# Fitting a helical minibinder to a nucleotidyltransferase domain

A surface that mixes hydrocarbon side chains, charged groups and polar backbone sets a binder a difficult task: to cover the nonpolar parts without stripping polar atoms of water and leaving them unpaired. Here that surface is formed by helices, strands and loops of a bacterial polymerase beta nucleotidyltransferase domain-containing protein, and the binder is a 63-residue miniprotein. Every structure and every effect on binding below is computed, not measured.

Target sequence: MLDKVEDIKLKIANLAEKYNLTLVILYGSQASGEVRKESDIDIAVLGARPIPLEQLIDLNNEFAELFKVSEIDVKSLHNTNFLFRYQVMSKGVLLYGKSYAYNTFKSYAFRDYHDSQDLLRLKEVFIKKRLQNLGV

Starting binder: SEEERRERRLEAYAKIAAIHAQNAGLETDEELFAMAYKVGRDNGLSEEEAEEFAERFVEEYNQ

The predicted pose of the binder on its target:
């Protein structure tokens, strides 16, 4: 088991260096409102810079070959909504990345999620007050 | 085949669980089982499937 783990870790690290990735995270096969039920493994990546679509396609193929599975979904964490980031960081397994980078991104994802919940609560209060004023 | 695809998916989950166990410094069978069970559940395995996966993972990880 351990010899195979070191080989896989090395291959993931080589891919991360080739594509300038800072984080590689396995997350659940199904996100809320699932769009891709057919993937075997879902991987989220963060790059030092936004990752071009062609490189995401290349990463898809490389990870599928590495894990020997038919379907992989590789998604960039750049320019994603806060719900997706929260789901990835709350359930995800770190496959590659420095602890500082991982913990920093996780903290931002959780902060953004909590800030959004405060806004949703405020909107609910305003909606309820408006309905009360209209007599509904 | 569906059976082959499922088997390969479980093998991939085992590799991922092993990477996590190593990086997190998990040492006891209880830690390994709990982590592997969570990996299985988070990836769509039923309670029974995740238990079976975690038991096998712990045995293979210790070899």
């Amino acid at each position: 088991m351990l010899d195979k783990v070191e080989d896989i870790k090395l291959k993931i690290a080589n891919l991360a260096e080739k594509y300038n990735l800072t984080l590689v995270i396995l997350y659940g096969s199904q996100a809320s409102g699932e769009v891709r039920k057919e993937s075997d493994i879902d991987i989220a990546v963060l790059g030092a810079r936004p990752i071009p679509l062609e490189q995401l396609i290349d990463l898809n193929n490389e990870f599928a070959e590495l894990f020997k599975v038919s379907e992989i979904d590789v998604k960039s964490l750049h320019n994603t909504n806060f719900l997706f980031r929260y789901q990835v960081m709350s359930k995800g397994v770190l496959l590659y990345g420095k602890s500082y980078a991982y913990n920093t991104f996780k903290s931002y994802a959780f902060r953004d999620y909590h800030d959004s919940q405060d806004l949703l609560r405020l909107k609910e209060v305003f909606i309820k007050k408006r309905l009360q004023n209209l007599g509904v | 085949s569906e059976e082959e695809r499922r088997e390969r998916r479980l093998e991939a989950y085992a590799k991922i669980a092993a990477i996590h166990a190593q990086n997190a410094g998990l040492e006891t069978d209880e830690e390994l089982f709990a982590m592997a069970y969570k990996v299985g559940r988070d990836n769509g395995l039923s309670e029974e499937e995740a238990e079976e996966f975690a038991e096998r993972f712990v045995e293979e990880y210790n070899q």

At the start, the binder makes most of its contacts through helix 1. Each step tests a replacement in the binder against the incumbent, the best design so far.

## 1. A12→L

Binder A12, in helix 1, rests against target I41 and F67. What happens when it becomes leucine?

The result is a large predicted loss, and the starting design remains the incumbent. The variant cannot be placed reliably on the target, perhaps because leucine crowds a space suited to a methyl group.

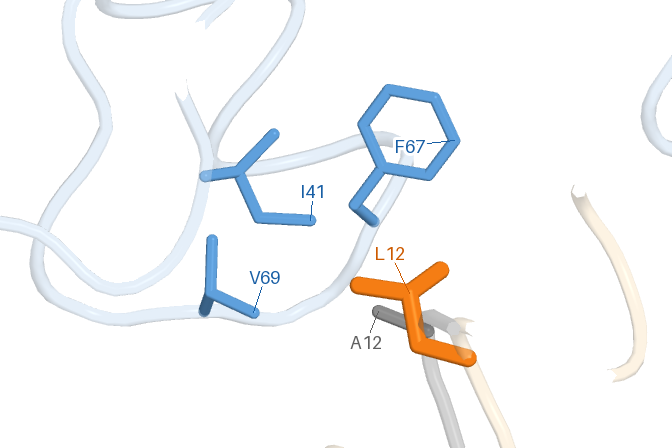
A12→L near target I41, F67 and V69, with the old side chain gray, the new one orange and target residues blue. These views use one predicted model apiece and draw its polar contacts as dashes; the description keeps to bonds found in a majority of the models.

## 2. I19→Y

Farther along helix 1, I19 lies against target K9 and L95. How does tyrosine fare here?

It scores far below the incumbent and is dropped. No trustworthy binding arrangement emerges, and a rigid aromatic ring is plausibly too bulky for the position.

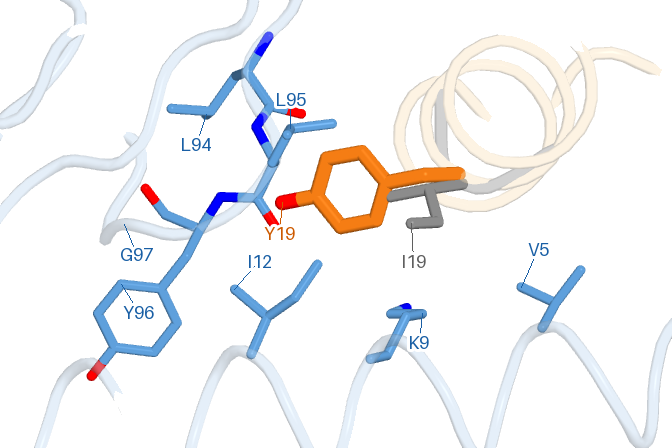
I19→Y, laid onto the earlier design's pose, near target K9, I12 and L95.

## 3. R8→I

R8 in helix 1 only grazes target K68 and V69. What does isoleucine do in its place?

The replacement is predicted to be strongly deleterious, so arginine stays. The binding geometry becomes uncertain, which the sparse contacts of R8 do not explain.

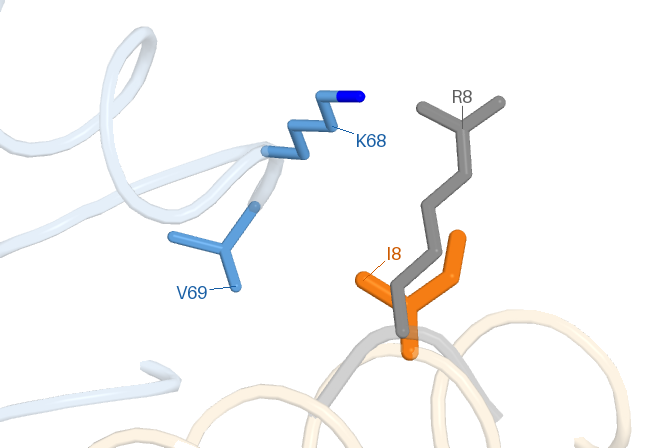
R8→I beside target K68 and V69.

## 4. I19→V

Valine is one carbon smaller than I19, which meets target K9 and L95. Does that carbon matter?

The change is predicted to be neutral, and the incumbent stands. V19 retains both partners and also touches target I8, while binder K15 picks up target F67 and binder Q22 reaches target V5. A smaller branched side chain apparently does the same job.

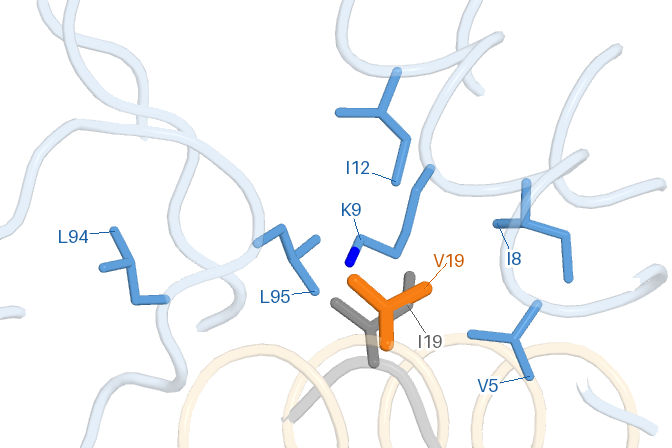
I19→V among target I8, K9 and L95.

## 5. D42→I

In helix 2, D42 makes only glancing contact with target G28, S29 and K91. What follows from exchanging its charge for isoleucine's hydrocarbon?

This brings a predicted gain, and the variant becomes the incumbent. I42 settles against target L26, Y27 and G28, although binder A12 loses touch with target I41. Isoleucine probably covers nonpolar surface where a carboxylate would be costly to bury.

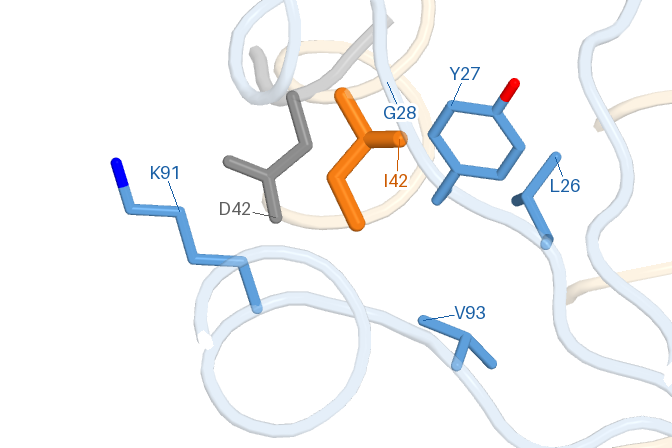
D42→I beside target L26, Y27 and G28.

## 6. R8→Y

R8 now skims the target loop at K68, V69 and S70. How does tyrosine compare?

It underperforms in silico and is discarded. Y8 makes little contact, and binder R5 no longer lies against target D40. Since isoleucine also scores lower here, arginine may contribute through charge or helix stability, though the contacts establish neither.

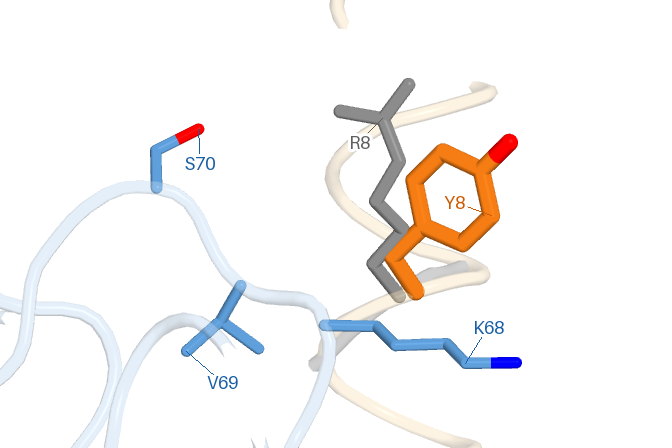
R8→Y near target K68, V69 and S70.

## 7. H20→G

H20 in helix 1 leans on target V93 and hydrogen-bonds to the backbone of target L94. What is the effect of removing its side chain?

Glycine gives a large predicted gain and joins I42 in the new incumbent. G20 hardly reaches the target, but binder N23 trades its hydrogen bond with target K9 for one with the L94 backbone. Binder M35 now meets target V93 and binder Y13 meets target I41, while binder R5 lets go of target E38 and D40.

Glycine usually destabilizes a helix, so the likely benefit is clearance: histidine may have held its neighbors away from the target strand.

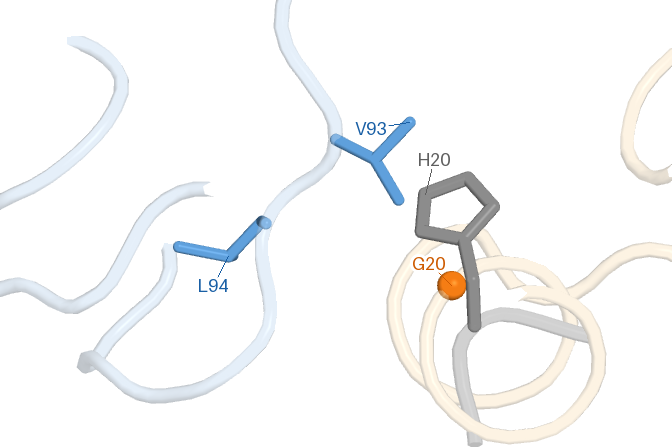
H20→G opposite target V93 and L94.

## 8. I19→L

In this incumbent, I19 contacts target I8, K9 and L95. Does its isomer leucine behave differently?

The two score about level, and isoleucine is retained. L19 keeps target I8 and K9 but misses L95, and binder F57 parts from target M1. The exact branching seems to matter little.

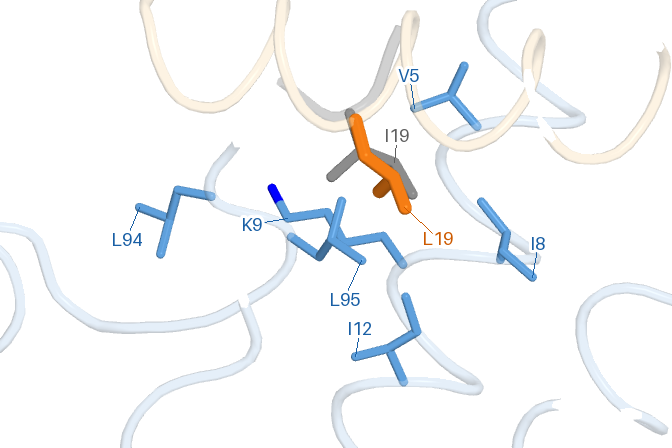
I19→L among target I8, K9 and L95.

## 9. I16→L

I16, in the middle of helix 1, sits among target L26, I41, F67 and L95. What does the same isomer swap do here?

It is computed to be favorable, and L16 enters the incumbent. Leucine touches the same residues, while binder N23 adds a hydrogen bond to the backbone of target L95. Its shape or greater helix propensity may seat the helix better.

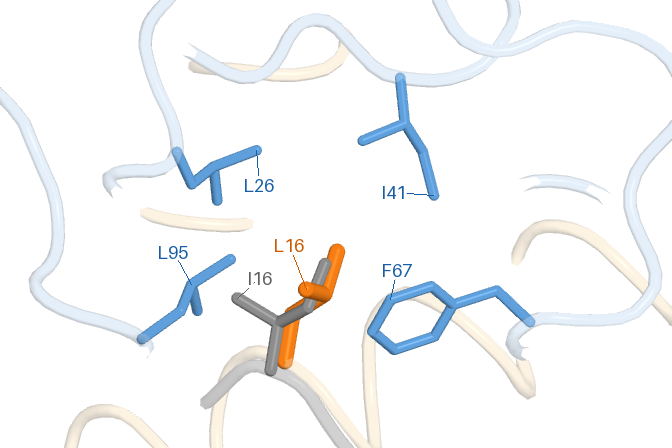
I16→L with target L26, I41, F67 and L95.

## 10. I19→W

I19 still rests on target I8, K9 and L95. What comes of putting tryptophan there?

The variant falls far below the incumbent in silico and is rejected. W19 reaches target I12, V24, F63, F67, L95 and Y96 and hydrogen-bonds to the L95 backbone. However, binder R9 loses its salt bridge to target D40, and binder Q22 and N23 lose hydrogen bonds to target K9 and L95, respectively. As with tyrosine, the ring probably cannot fit without disturbing the helix's placement.

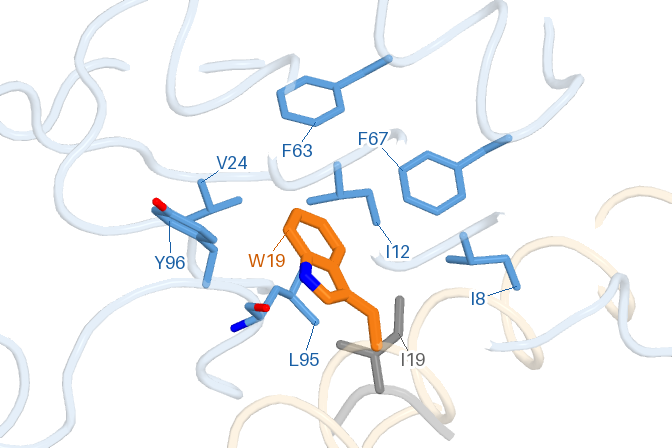
I19→W among target I12, V24, F63, F67, L95 and Y96.

## 11. A18→E

A18 in helix 1 touches target V5. How does a longer, negatively charged glutamate perform?

It is predicted to be neutral and is not adopted. E18 still touches V5. Binder E11 gains contact with target M1 and L2 as binder Y61 loses it, so the changes may cancel.

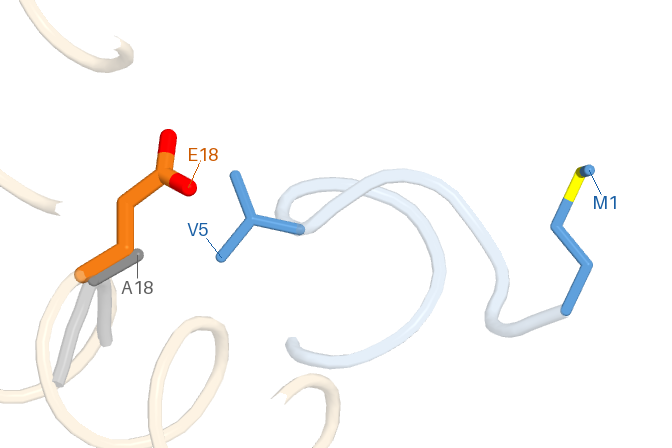
A18→E near target M1 and V5.

## 12. K15→Y

K15 in helix 1 lies along target I8. What if tyrosine takes its place?

The prediction is essentially unchanged, and lysine stays. Y15 spreads over target K4, V5 and I8, and target M1 gains a backbone hydrogen bond with binder Q63 while losing binder Y61. The wider contact brings no evident advantage.

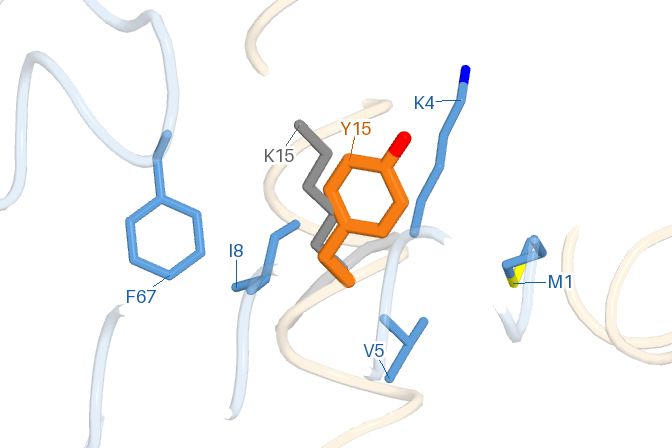
K15→Y beside target K4, V5 and I8.

## 13. F57→W

In helix 3, F57 sits against target M1. Does a larger aromatic ring make a difference?

The variant scores on a par with the incumbent, which is kept. W57 only brushes M1, and binder Y13 loses target I41. Contact with the tip of the target chain may count for little.

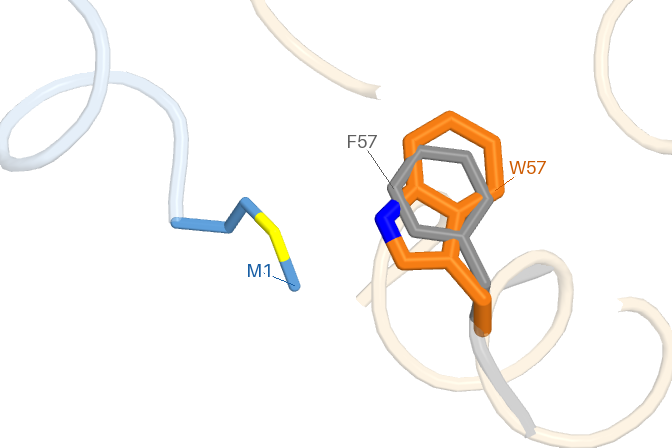
F57→W near target M1.

## 14. A12→W

A12 now rests only against target F67. How does the incumbent respond to tryptophan here?

The replacement is computed to be unfavorable and is set aside. W12 contacts target I8 and F67 and hydrogen-bonds to the F67 backbone. Despite some new contacts elsewhere, binder Y13 and K15 lose target I41 and I8, and binder K38 loses its hydrogen bond to target K91. Together with the leucine result, this suggests that bulk here displaces neighboring residues.

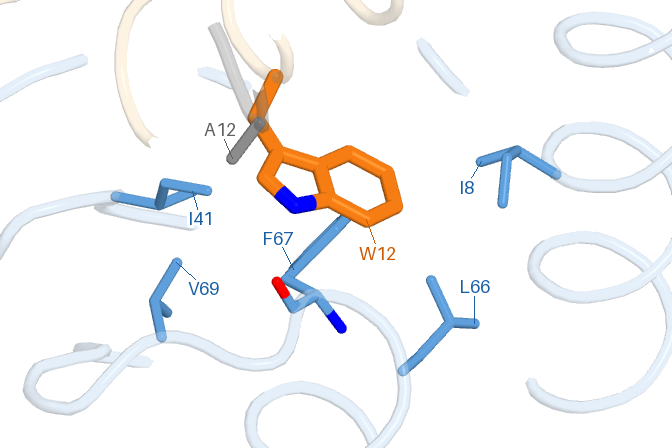
A12→W near target I8, I41 and F67.

## 15. Q22→V

Q22 in helix 1 hydrogen-bonds to target K9. What happens with nonpolar valine?

There is neither a predicted gain nor a loss, so glutamine remains. V22 lies against K9, binder N23 now hydrogen-bonds to that lysine, and binder I19 reaches target F67. These contacts may make up for the missing amide.

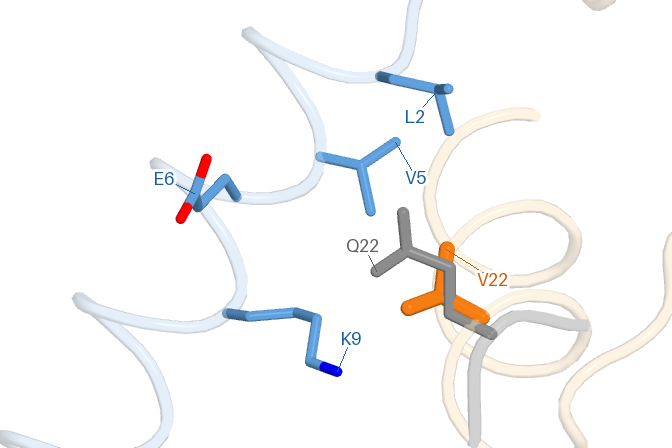
Q22→V near target V5, E6 and K9.

## 16. N23→D

N23 in helix 1 hydrogen-bonds to the backbone of target L94 and L95. How does the similarly shaped aspartate compare?

It is predicted to be deleterious, and asparagine is kept. D23 forms a salt bridge with target K9 but gives up the backbone bonds, and binder Y13 loses target I41. The likely cause is that aspartate, unlike asparagine, has no side-chain donor to offer a backbone carbonyl.

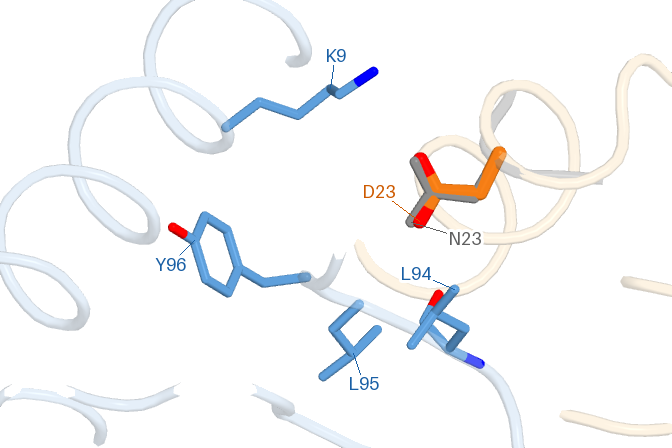
N23→D near target K9, L94 and L95.

## 17. E47→P

E47 in helix 3 has no lasting contact with the target. What does proline do there?

The computed effect is neutral, leaving the incumbent in place. P47 also stays clear of the target. Proline often breaks helices, but this position probably lies near the start of one, where it is more easily accommodated.

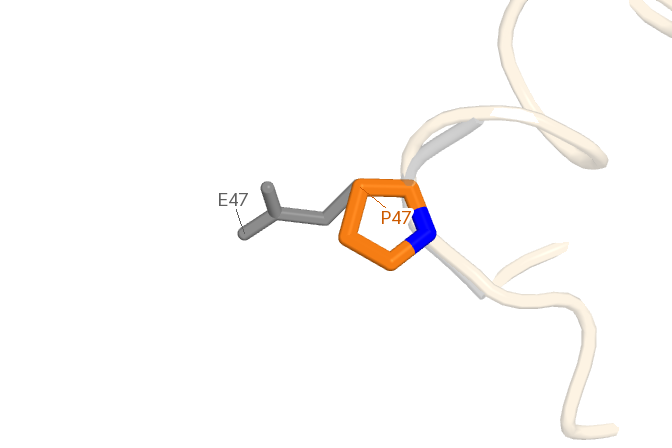
E47→P, with no target residue close enough to be drawn.

## What the predictions favor

The best design in the series carries I16→L/H20→G/D42→I. It scores far above the start in silico, and its interface is predicted with confidence.

Final binder: SEEERRERRLEAYAKLAAIGAQNAGLETDEELFAMAYKVGRINGLSEEEAEEFAERFVEEYNQ

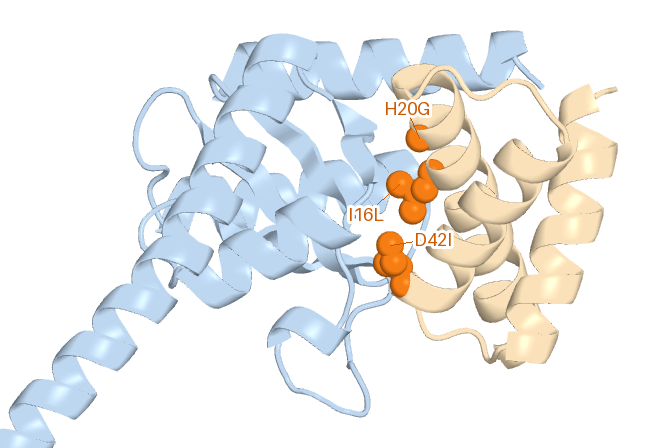
The final complex, with the target pale blue, the binder pale orange and the side chains that differ from the start as orange spheres.

The predictions favor a nonpolar center of medium-sized aliphatic side chains. Binder position 16 prefers leucine to isoleucine against target L26, I41, F67 and L95, while position 19 accepts isoleucine, valine or leucine beside target I8 and K9. Isoleucine at 42 extends this surface onto target L26 and Y27, alongside binder M35 and V39. Small residues are preferred nearby, with alanine at 12 and glycine at 20.

Polar contacts frame that center. Asparagine at binder position 23 is favored for bonding to the backbone of target L94 and L95. The model also pairs binder R9 with target D40, and binder K38 with the backbone of target K91 and G92, though neither binder residue is tested directly. Arginine at 8 outperforms both alternatives for unclear reasons, while positions 15, 18, 22, 47 and 57 tolerate the replacement tried at each.

On these predictions, a binder should avoid bulk at 12, aromatic rings at 19, histidine at 20 and aspartate at 23 or 42.